Mutational analysis of a minibinder against an Enterobacteriaceae adhesin domain-containing protein

Target sequence: MLSGKHVSQLLGVVTFSLGLLTTPAEAKRYDWSLPENGTLTVNIARGALLIMTRDDGKSQVSLDVQKINIARESTLTTRKIIGEIPSEEPQWSLAGQAATLTLPAPSDIDLQKVKGVTAALILPSTGQYEINGTLSDVYLKGTKNNIRINVVNGKVIAQNAAAGTISIDVMKGSISTEAMKSDLSLKLRSGSLTDKDSTGAMVVDLVNGDLTLNSSAKSINIRQTTGKQTINALVCETFSNDLQTGNGTVRLGMPLVKGHIFSADGEITTIIPAGWQGKIVADGVTGNNIVNRLSEQKPIPVKPPLSDERLELVQGQTGTSEIALSTIGGVFTIQPSEPGSK

Starting binder sequence: RRYRLEVRVSLEKGRWVIEARFLDEDGNPALPGSYVRLSRKIKEMDRDKVERIAAAFIEFIERWLGKRLEITKLEYERKGDTYNLIAYLREIN

Predicted starting complex, target first:
């Protein structure tokens, strides 16, 4: 018996430095068929997963495992380590129409101490998919499907989805989306959430952290408990933003038909383009909540039960477009855009 | 389902401190962010303003839950510069 690596030396053209050339073992490829109308759940407890969609209409799920690190190296020697190493084989099971793919995983004790699995996954353009990670990073690139991603701790980066609905739920870490034509449901308990140039309808639920949107979505709905917001929503037609506590800058655009901005205790600057036509109503529950920089008009005292002061502005000709702002203890500044801003 | 909103408003060093807690019927936090604390310089505080503050919090909670809420009972007490209000709430269709 010659080991495969040393037999490659006989193969003459290979030298021992060419062991790298004769060992494509970093890339192992697996293929499975997904039943028609099937679902696939993918589990990646530790590591990084790139997800793409096939362009050829085939029903095969392809996994390309690039790197596996699921057991610690021993400093005492390598004695008996092999018998205690978790399996390096992905596990596929099928029950009816529901498939499950579990990537190689370290033990719970080693979960944070090793790097896990690095792999690429190519999905059929049909079917329904769920990705579950624990200490994992997930990358979506050019997908066409409905995909649900749940990560306890890690980052999700999604780019160029062409269709469908993408649902991302991260407990701790980050979400970054770019150029997504899919509808987006983004949920993050703690960390940073960013979007750039996505056009699909957007729903955001952020508990604690920083929100940065440079969005091309026509519909945006935001719920944020605490933190900072920087929002550019220049083509948005329907905008809703509830920020319980924190600070924000919200830049709206000419197509806006309906806007809602609420904060319990925050400083939010809302930037309105010159020439936008519609009605702005701002309510301050505790008084001294509203700063108008669109005109010289001041908030007036009111008796209706929900606010202590109200600002009503009509911009341009009468229409049906409107923005409603309301705060309990925050400060809302409403101001025009700078010349040349986009 | 049933909830309660507890609102406490007190004067501290020239500022009114407003605390709101949104609780389920067992007294546990009902939502992420079920506790809000804010501080403001406010000219006057009275029962009407405390009730308006509570109503604003209820509207926020309705948006967060996606449900309408009905006040089934309202308790109110003032001791000096401290106002306490409890709104008992029920989900409705």
């Amino acid at each position: 018996m010659l080991s495969g690596k040393h037999v490659s030396q006989l193969l003459g053209v290979v030298t021992f430095s060419l062991g790298l050339l004769t060992t494509p073992a970093e890339a192992k490829r697996y293929d499975w068929s997904l039943p028609e109308n099937g679902t696939l759940t993918v589990n990646i407890a530790r590591g990084a997963l790139l997800i793409m969609t096939r362009d050829d209409g085939k029903s095969q799920v392809s996994l390309d495992v690039q790197k596996i690190n699921i057991a610690r190296e021993s400093t005492l020697t390598t004695r008996k380590i092999i018998g205690e190493i978790p399996s390096e084989e992905p596990q596929w099971s099928l029950a009816g129409q529901a498939a499950t793919l579990t990537l190689p995983a370290p033990s719970d004790i080693d979960l944070q101490k090793v790097k896990g699995v690095t792999a690429a996954l190519i999905l059929p353009s049909t079917g329904q998919y769920e990705i579950n990670g624990t200490l994992s990073d997930v990358y979506l690139k050019g997908t066409k499907n409905n995909i649900r991603i749940n990560v306890v701790n890690g980052k999700v980066i999604a780019q160029n989805a062409a269709a469908g609905t993408i649902s991302i739920d991260v407990m701790k870490g980050s979400i970054s989306t770019e150029a997504m034509k899919s509808d987006l449901s983004l949920k993050l308990r703690s960390g940073s959430l960013t979007d750039k140039d996505s056009t699909g309808a957007m729903v955001v639920d952020l508990v604690n952290g920083d929100l940065t949107l440079n969005s091309s979505a026509k519909s945006i709905n935001i719920r944020q408990t605490t933190g900072k917001q920087t929002i550019n929503a220049l083509v948005c037609e329907t905008f809703s933003n509830d920020l319980q506590t924190g600070n924000g800058t919200v830049r709206l655009g000419m197509p806006l038909v309906k806007g809602h901005i609420f904060s319990a205790d925050g400083e939010i600057t809302t930037i309105i383009p010159a020439g936008w036509q519609g009605k702005i109503v701002a309510d301050g529950v505790t008084g001294n909540n509203i700063v108008n920089r669109l005109s010289e008009q001041k908030p007036i005292p009111v008796k209706p039960p929900l606010s202590d002061e109200r600002l009503e502005l009509v911009q341009g000709q009468t229409g049906t477009s409107e923005i409603a702002l309301s705060t309990i203890g925050g400060v809302f500044t409403i101001q025009p855009s700078e010349p040349g801003s986009k | 389902r049933r909830y309660r909103l507890e609102v406490r408003v007190s004067l501290e060093k020239g500022r009114w401190v407003i605390e709101a807690r949104f609780l389920d019927e067992d007294g546990n936090p009902a939502l992420p962010g079920s506790y809000v604390r804010l501080s403001r310089k406010i000219k006057e505080m009275d029962r009407d303003k405390v009730e308006r503050i509570a109503a604003a919090f209820i509207e926020f909670i309705e948006r967060w839950l996606g449900k309408r809420l009905e006040i089934t009972k309202l308790e109110y007490e003032r001791k000096g510069d401290t106002y306490n209000l409890i709104a008992y709430l029920r989900e409705i269709n």

The target was an adhesin domain-containing protein from Enterobacteriaceae, possibly a single domain of it. The 93-residue binder set its first helix and third strand against target strands bearing R223, D242, H260, F262 and D308, and loops bearing Q244, D265, T286, I328 and G329. Throughout, residues numbered above 200 belong to the target and the rest to the binder. All structures and changes in binding were predicted, not measured. Each round mutated the reference, meaning the best design up to that point.

Round 1 introduced R40K and E44L. R40, on the third strand, hydrogen-bonded to the backbone of G287, N288 and G329, while loop residue E44 had no steady contact. The variant, set against the starting design, was predicted to be a stronger binder and became the reference. K40 kept the bonds to G287 and N288, L44 lay against P305, and K49 gained contacts with V285, L306 and S307. Better packing in this region may explain the gain, though neither mutation was tested alone.

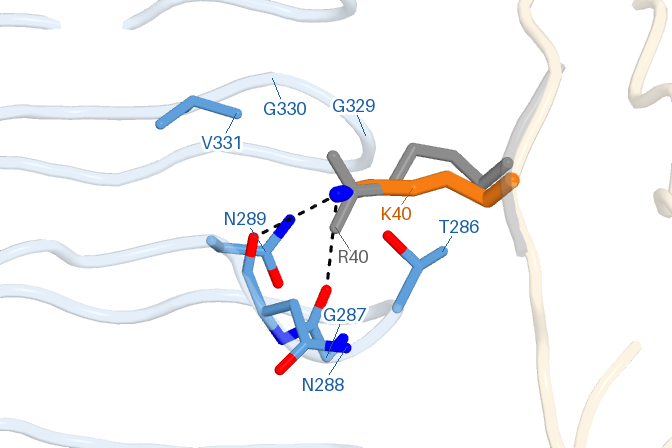
R40K near target T286, G287, N288 and G329, with the old side chain gray, the new one orange and target residues blue. Dashes in these pictures mark polar contacts in a single prediction; the text goes by what most predictions agree on, which may be fewer bonds.

Round 2 combined L38H and D46W. Strand residue L38 rested on D265 and G329, and loop residue D46 grazed L306. The pair seemed to diminish predicted affinity greatly and was dropped. No reliable binding pose emerged, so contacts could not explain the loss.

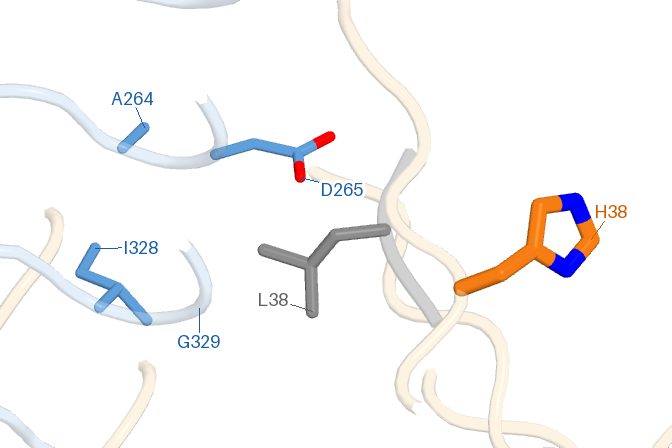
L38H near target A264, D265, I328 and G329.

Round 3 made L44M, K49A and I53D. L44 touched P305; on the helix, K49 formed a salt bridge with D308 and I53 brushed V285. With these mutations, the binder's modelled hold loosened sharply, and the reference stood. The variant could not be placed with confidence. Removing a positive charge and adding a negative one plausibly suited the D308 region poorly.

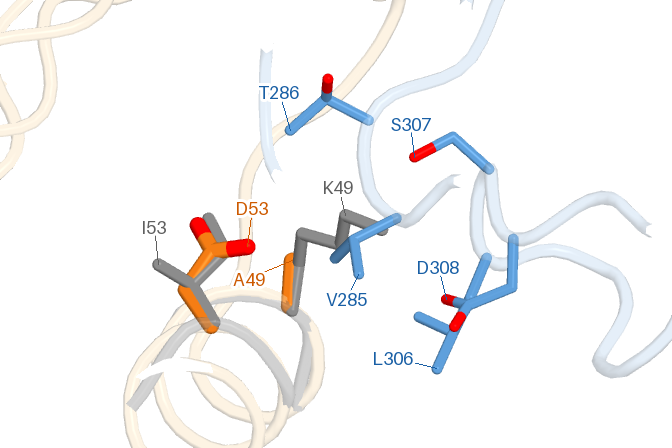
K49A and I53D, laid onto the reference pose, near target V285, L306 and D308.

Round 4 paired L38F with F60M. L38 contacted D265 and G329, and helix residue F60 covered Q244 and F262. The variant was computed to be about equivalent to the reference and was not kept. F38 additionally reached A264 and I328, and M60 retained both partners, but the wider contact brought no evident benefit.

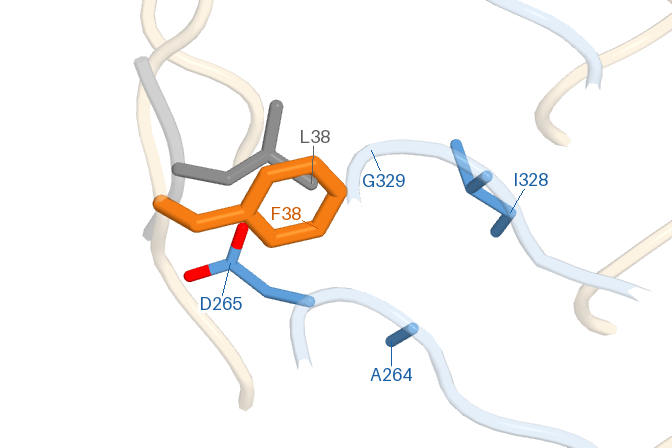
L38F near target A264, D265, I328 and G329.

Round 5 tested A56L with F60M, at helix positions facing I328 and the Q244/F262 patch, respectively. The pair seemed to leave predicted affinity essentially intact, and the reference was retained. L56 only skimmed I328 and nearby residues, while methionine again appeared an adequate substitute for phenylalanine.

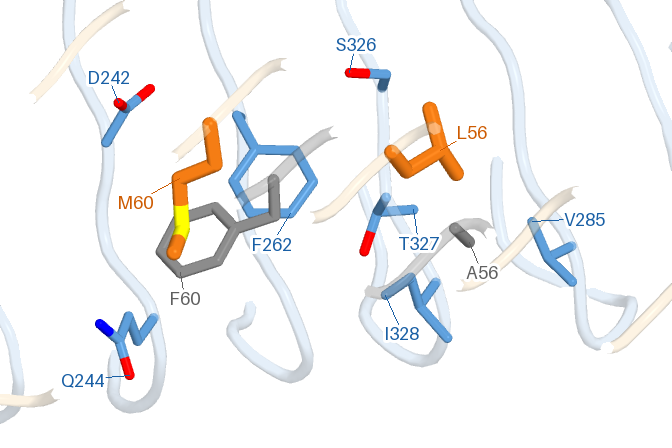
F60M and A56L near target Q244, F262 and I328.

Round 6 introduced L44Y and R52M. L44 lay on P305, and helix residue R52 paired with D308 while sitting near the like-charged K303. The modelled hold was about unchanged, and neither mutation was kept. Y44 made no steady contact, and M52 nestled against V285, P304, S307 and D308. This packing and relief from repulsion may have offset the lost salt bridge.

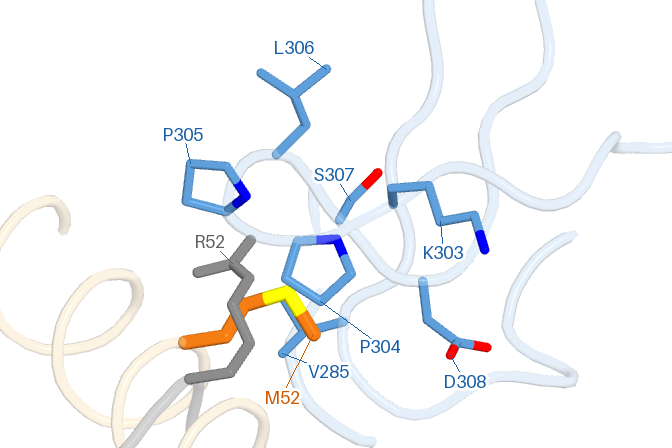
R52M near target V285, K303, P304 and D308.

Round 7 made K40E and D46N. K40 bonded to the backbone of G287 and N288, whereas D46 scarcely reached L306. The variant was predicted to be a far weaker binder than the reference and was discarded. E40 bonded to T286 instead, N46 had no steady partner, and K49 lost its salt bridge. A carboxylate cannot donate hydrogen bonds to backbone carbonyls, which probably contributed.

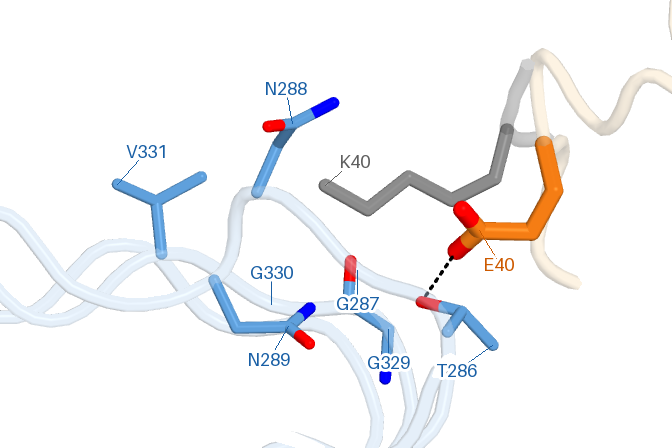
K40E near target T286, G287, N288 and G329.

Round 8 combined G33S and R63Y. Loop residue G33 made a backbone hydrogen bond to Q244, while helix residue R63 formed a salt bridge with D242 and bonded to S240 and H260. The mutations seemed to diminish predicted affinity severely and were set aside. S33 added a bond to T225, but Y63 engaged only S240 and the binder shifted. Losing the charge pair was a likely cause, although replacing a flexible glycine may also have mattered.

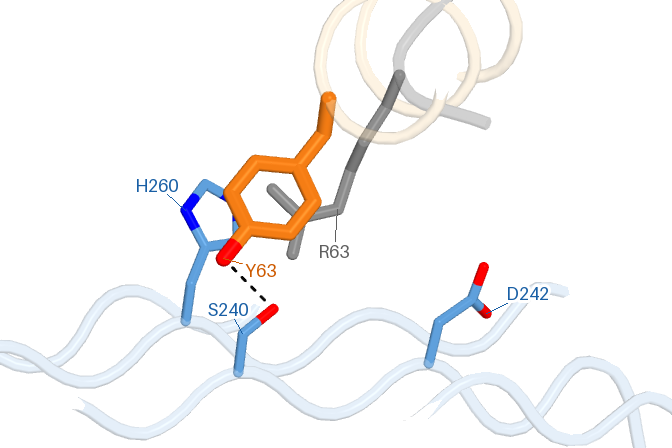
R63Y near target S240, D242 and H260.

Round 9 brought together L38F, A56L and F60M, replacing residues that touched D265/G329, I328 and Q244/F262, respectively. With all three, the modelled hold tightened, and this design became the reference. F38, L56 and I53 converged on I328, M60 extended to D242, and K40 formed a salt bridge with D265. Because rounds 4 and 5 had been neutral, F38 and L56 apparently helped jointly, perhaps by enclosing the nonpolar I328 side chain.

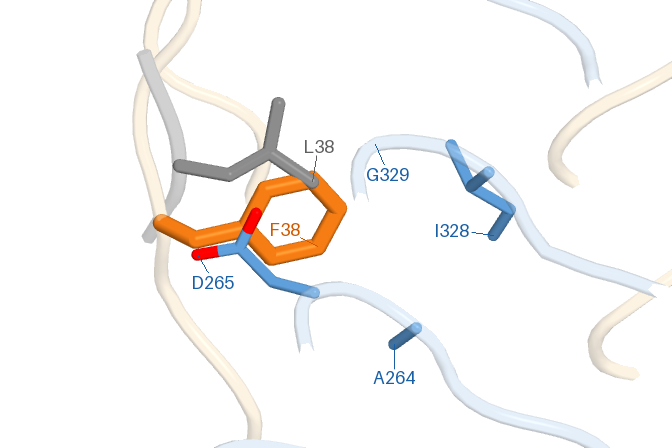
L38F beside target A264, D265, I328 and G329.

Round 10 altered the strand with V36Q and K40L. V36 lay against Q244, and K40 engaged D265 and the G329 backbone. Set against the new reference, the variant was a much weaker predicted binder and was rejected. Q36 still touched Q244 and L40 met I328, but the polar contacts of position 40 vanished, as did the G33 bond to Q244. Together with round 7, this suggested that position 40 suits a positively charged hydrogen-bond donor.

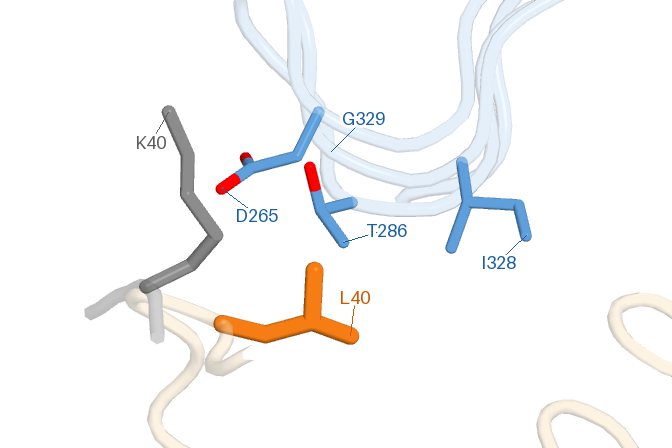
K40L near target D265, T286, I328 and G329.

Round 11 paired I18V with R52M. I18, on the second strand, lightly contacted I328, and R52 touched P304 and paired with D308. The pair seemed to diminish predicted affinity and was not adopted. V18 lost steady contact, while M52 spread over V285 and P304 through S307. Since R52M had been tolerated in round 6, the cost may have come from I18V or from the changed background.

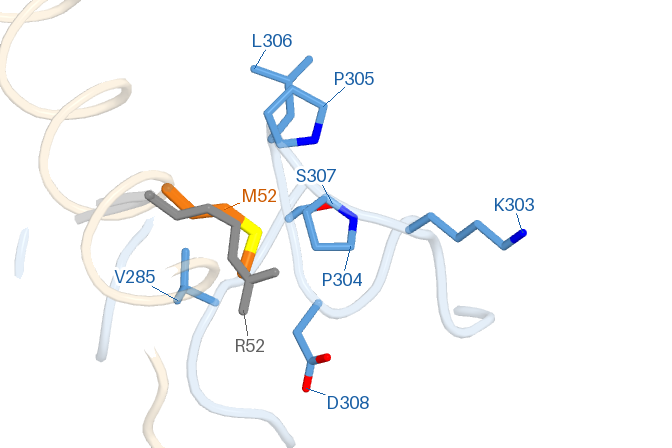
R52M beside target V285, P304, P305 and D308.

Round 12 made I42R and R52N. Loop residue I42 rested on T286, and R52 engaged P304 and D308. With these mutations the computed hold loosened, leaving the reference in place. R42 found no steady partner, N52 bonded to the P305 backbone, and K40 lost its salt bridge. Either mutation could have been responsible.

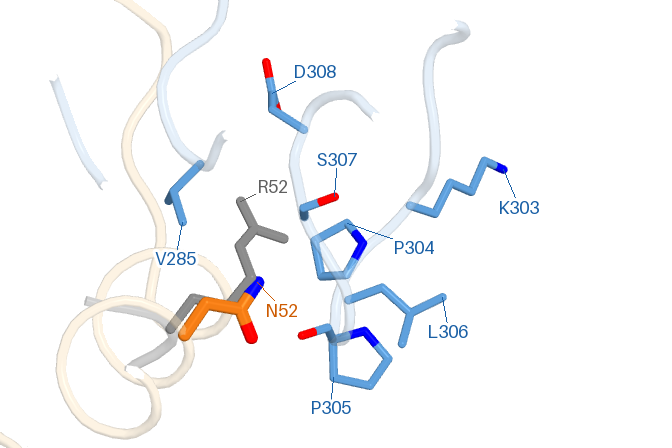
R52N near target P304, P305 and D308.

Round 13 tested R52Y and R63G, replacing the arginines paired with D308 and D242. The variant was predicted to bind far more weakly than the reference and was dropped. Its position on the target was uncertain, but removing both salt bridges may have left the helix poorly anchored.

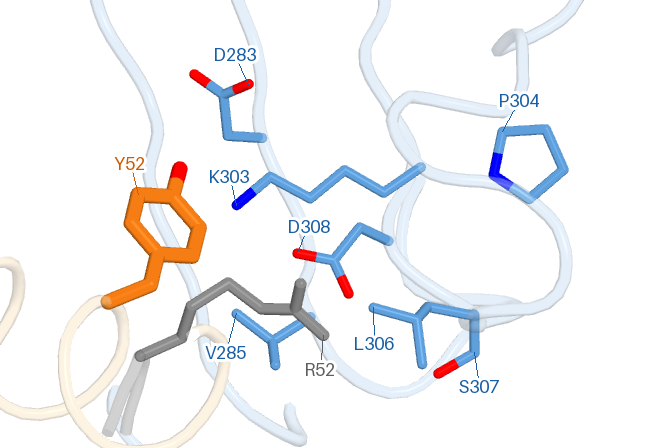
R52Y near target V285, K303, P304 and D308.

Round 14 introduced I53M and M60I on the helix. I53 contacted I328, and M60 spanned D242, Q244 and F262. The mutations seemed to diminish predicted affinity greatly and were not retained. M53 added contact with V285, but I60 no longer reached Q244, and K40 parted from D265. Shorter, branched isoleucine may fit poorly where phenylalanine and methionine both served, though I53M could also have contributed.

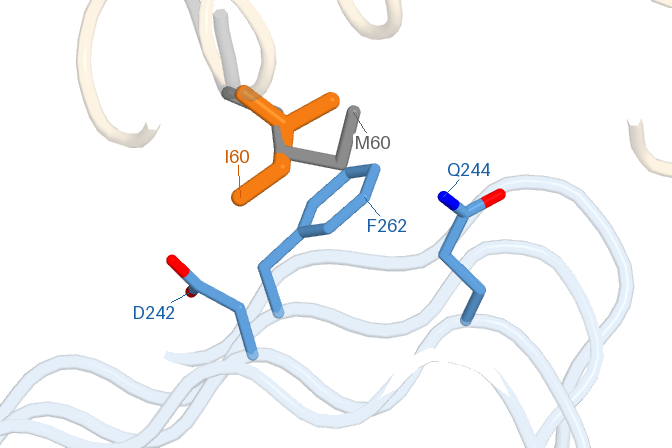
M60I near target D242, Q244 and F262.

Round 15 combined F57L and I61Y, also on the helix. F57 lay against A264 and I328, while I61 had no steady target contact. With this pair, the modelled hold tightened, and the variant became the reference. L57 kept I328, Y61 just reached Q244, and W64 gained contact with Q224. These small changes did not clearly explain the gain.

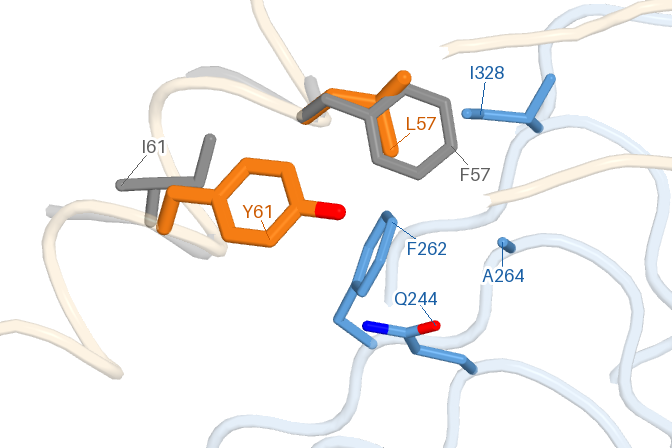
F57L and I61Y near target Q244, F262, A264 and I328.

Round 16 made G33L, K41Q and W64V. G33 bonded to Q244, loop residue K41 grazed T286, and helix residue W64 covered R223, Q224, D242 and Q244 while hydrogen-bonding to D242. The variant was a far weaker predicted binder than the reference and was discarded. L33 traded the backbone bond for contact with R223 and T225, Q41 had no steady partner, and V64 touched only R223. Valine lacks the broad surface and ring NH of tryptophan, which probably accounted for part of the loss.

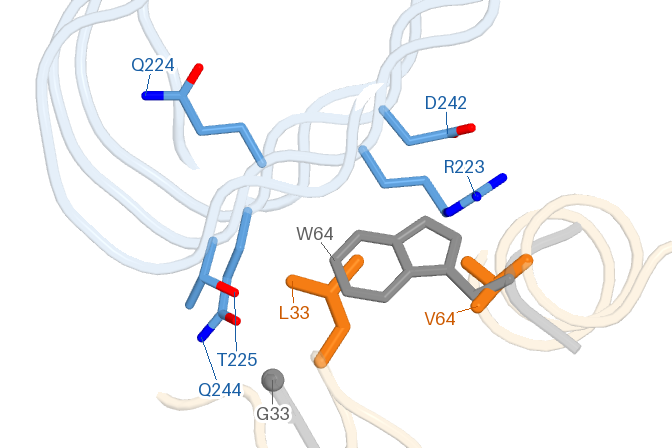
W64V and G33L near target R223, Q224, T225, D242 and Q244.

The best design came from round 15 and carried L38F, R40K, E44L, A56L, F57L, F60M and I61Y. It was predicted to bind far better than the starting design, with a confidently modelled interface.

Final binder sequence: RRYRLEVRVSLEKGRWVIEARFLDEDGNPALPGSYVRFSKKIKLMDRDKVERIAALLIEMYERWLGKRLEITKLEYERKGDTYNLIAYLREIN

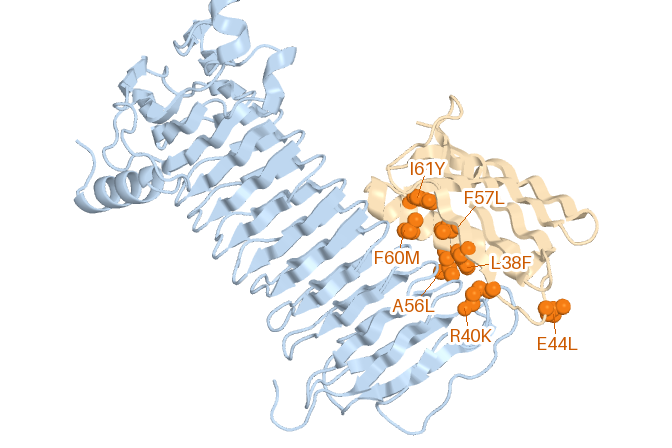
The final complex, with the target pale blue, the binder pale orange and side chains that differ from the start as orange spheres.

Overall, the predictions favored a hydrophobic cluster around target I328, built from binder F38, I53, L56 and L57, with a long nonpolar side chain at position 60 across Q244 and F262. Around this core they favored positive charges: K40 by the G329 backbone, K49 at D308, and R63 at D242 and H260. The case for R52 was less clear. They also favored keeping tryptophan at 64 over R223 and D242, glycine at 33 beside Q244, and isoleucine at 42 on T286. Changes to avoid, each inferred from variants with several mutations, were polar residues at 38 or 53, loss of charge at 40, 49 or 63, and short branched side chains at 60 or 64.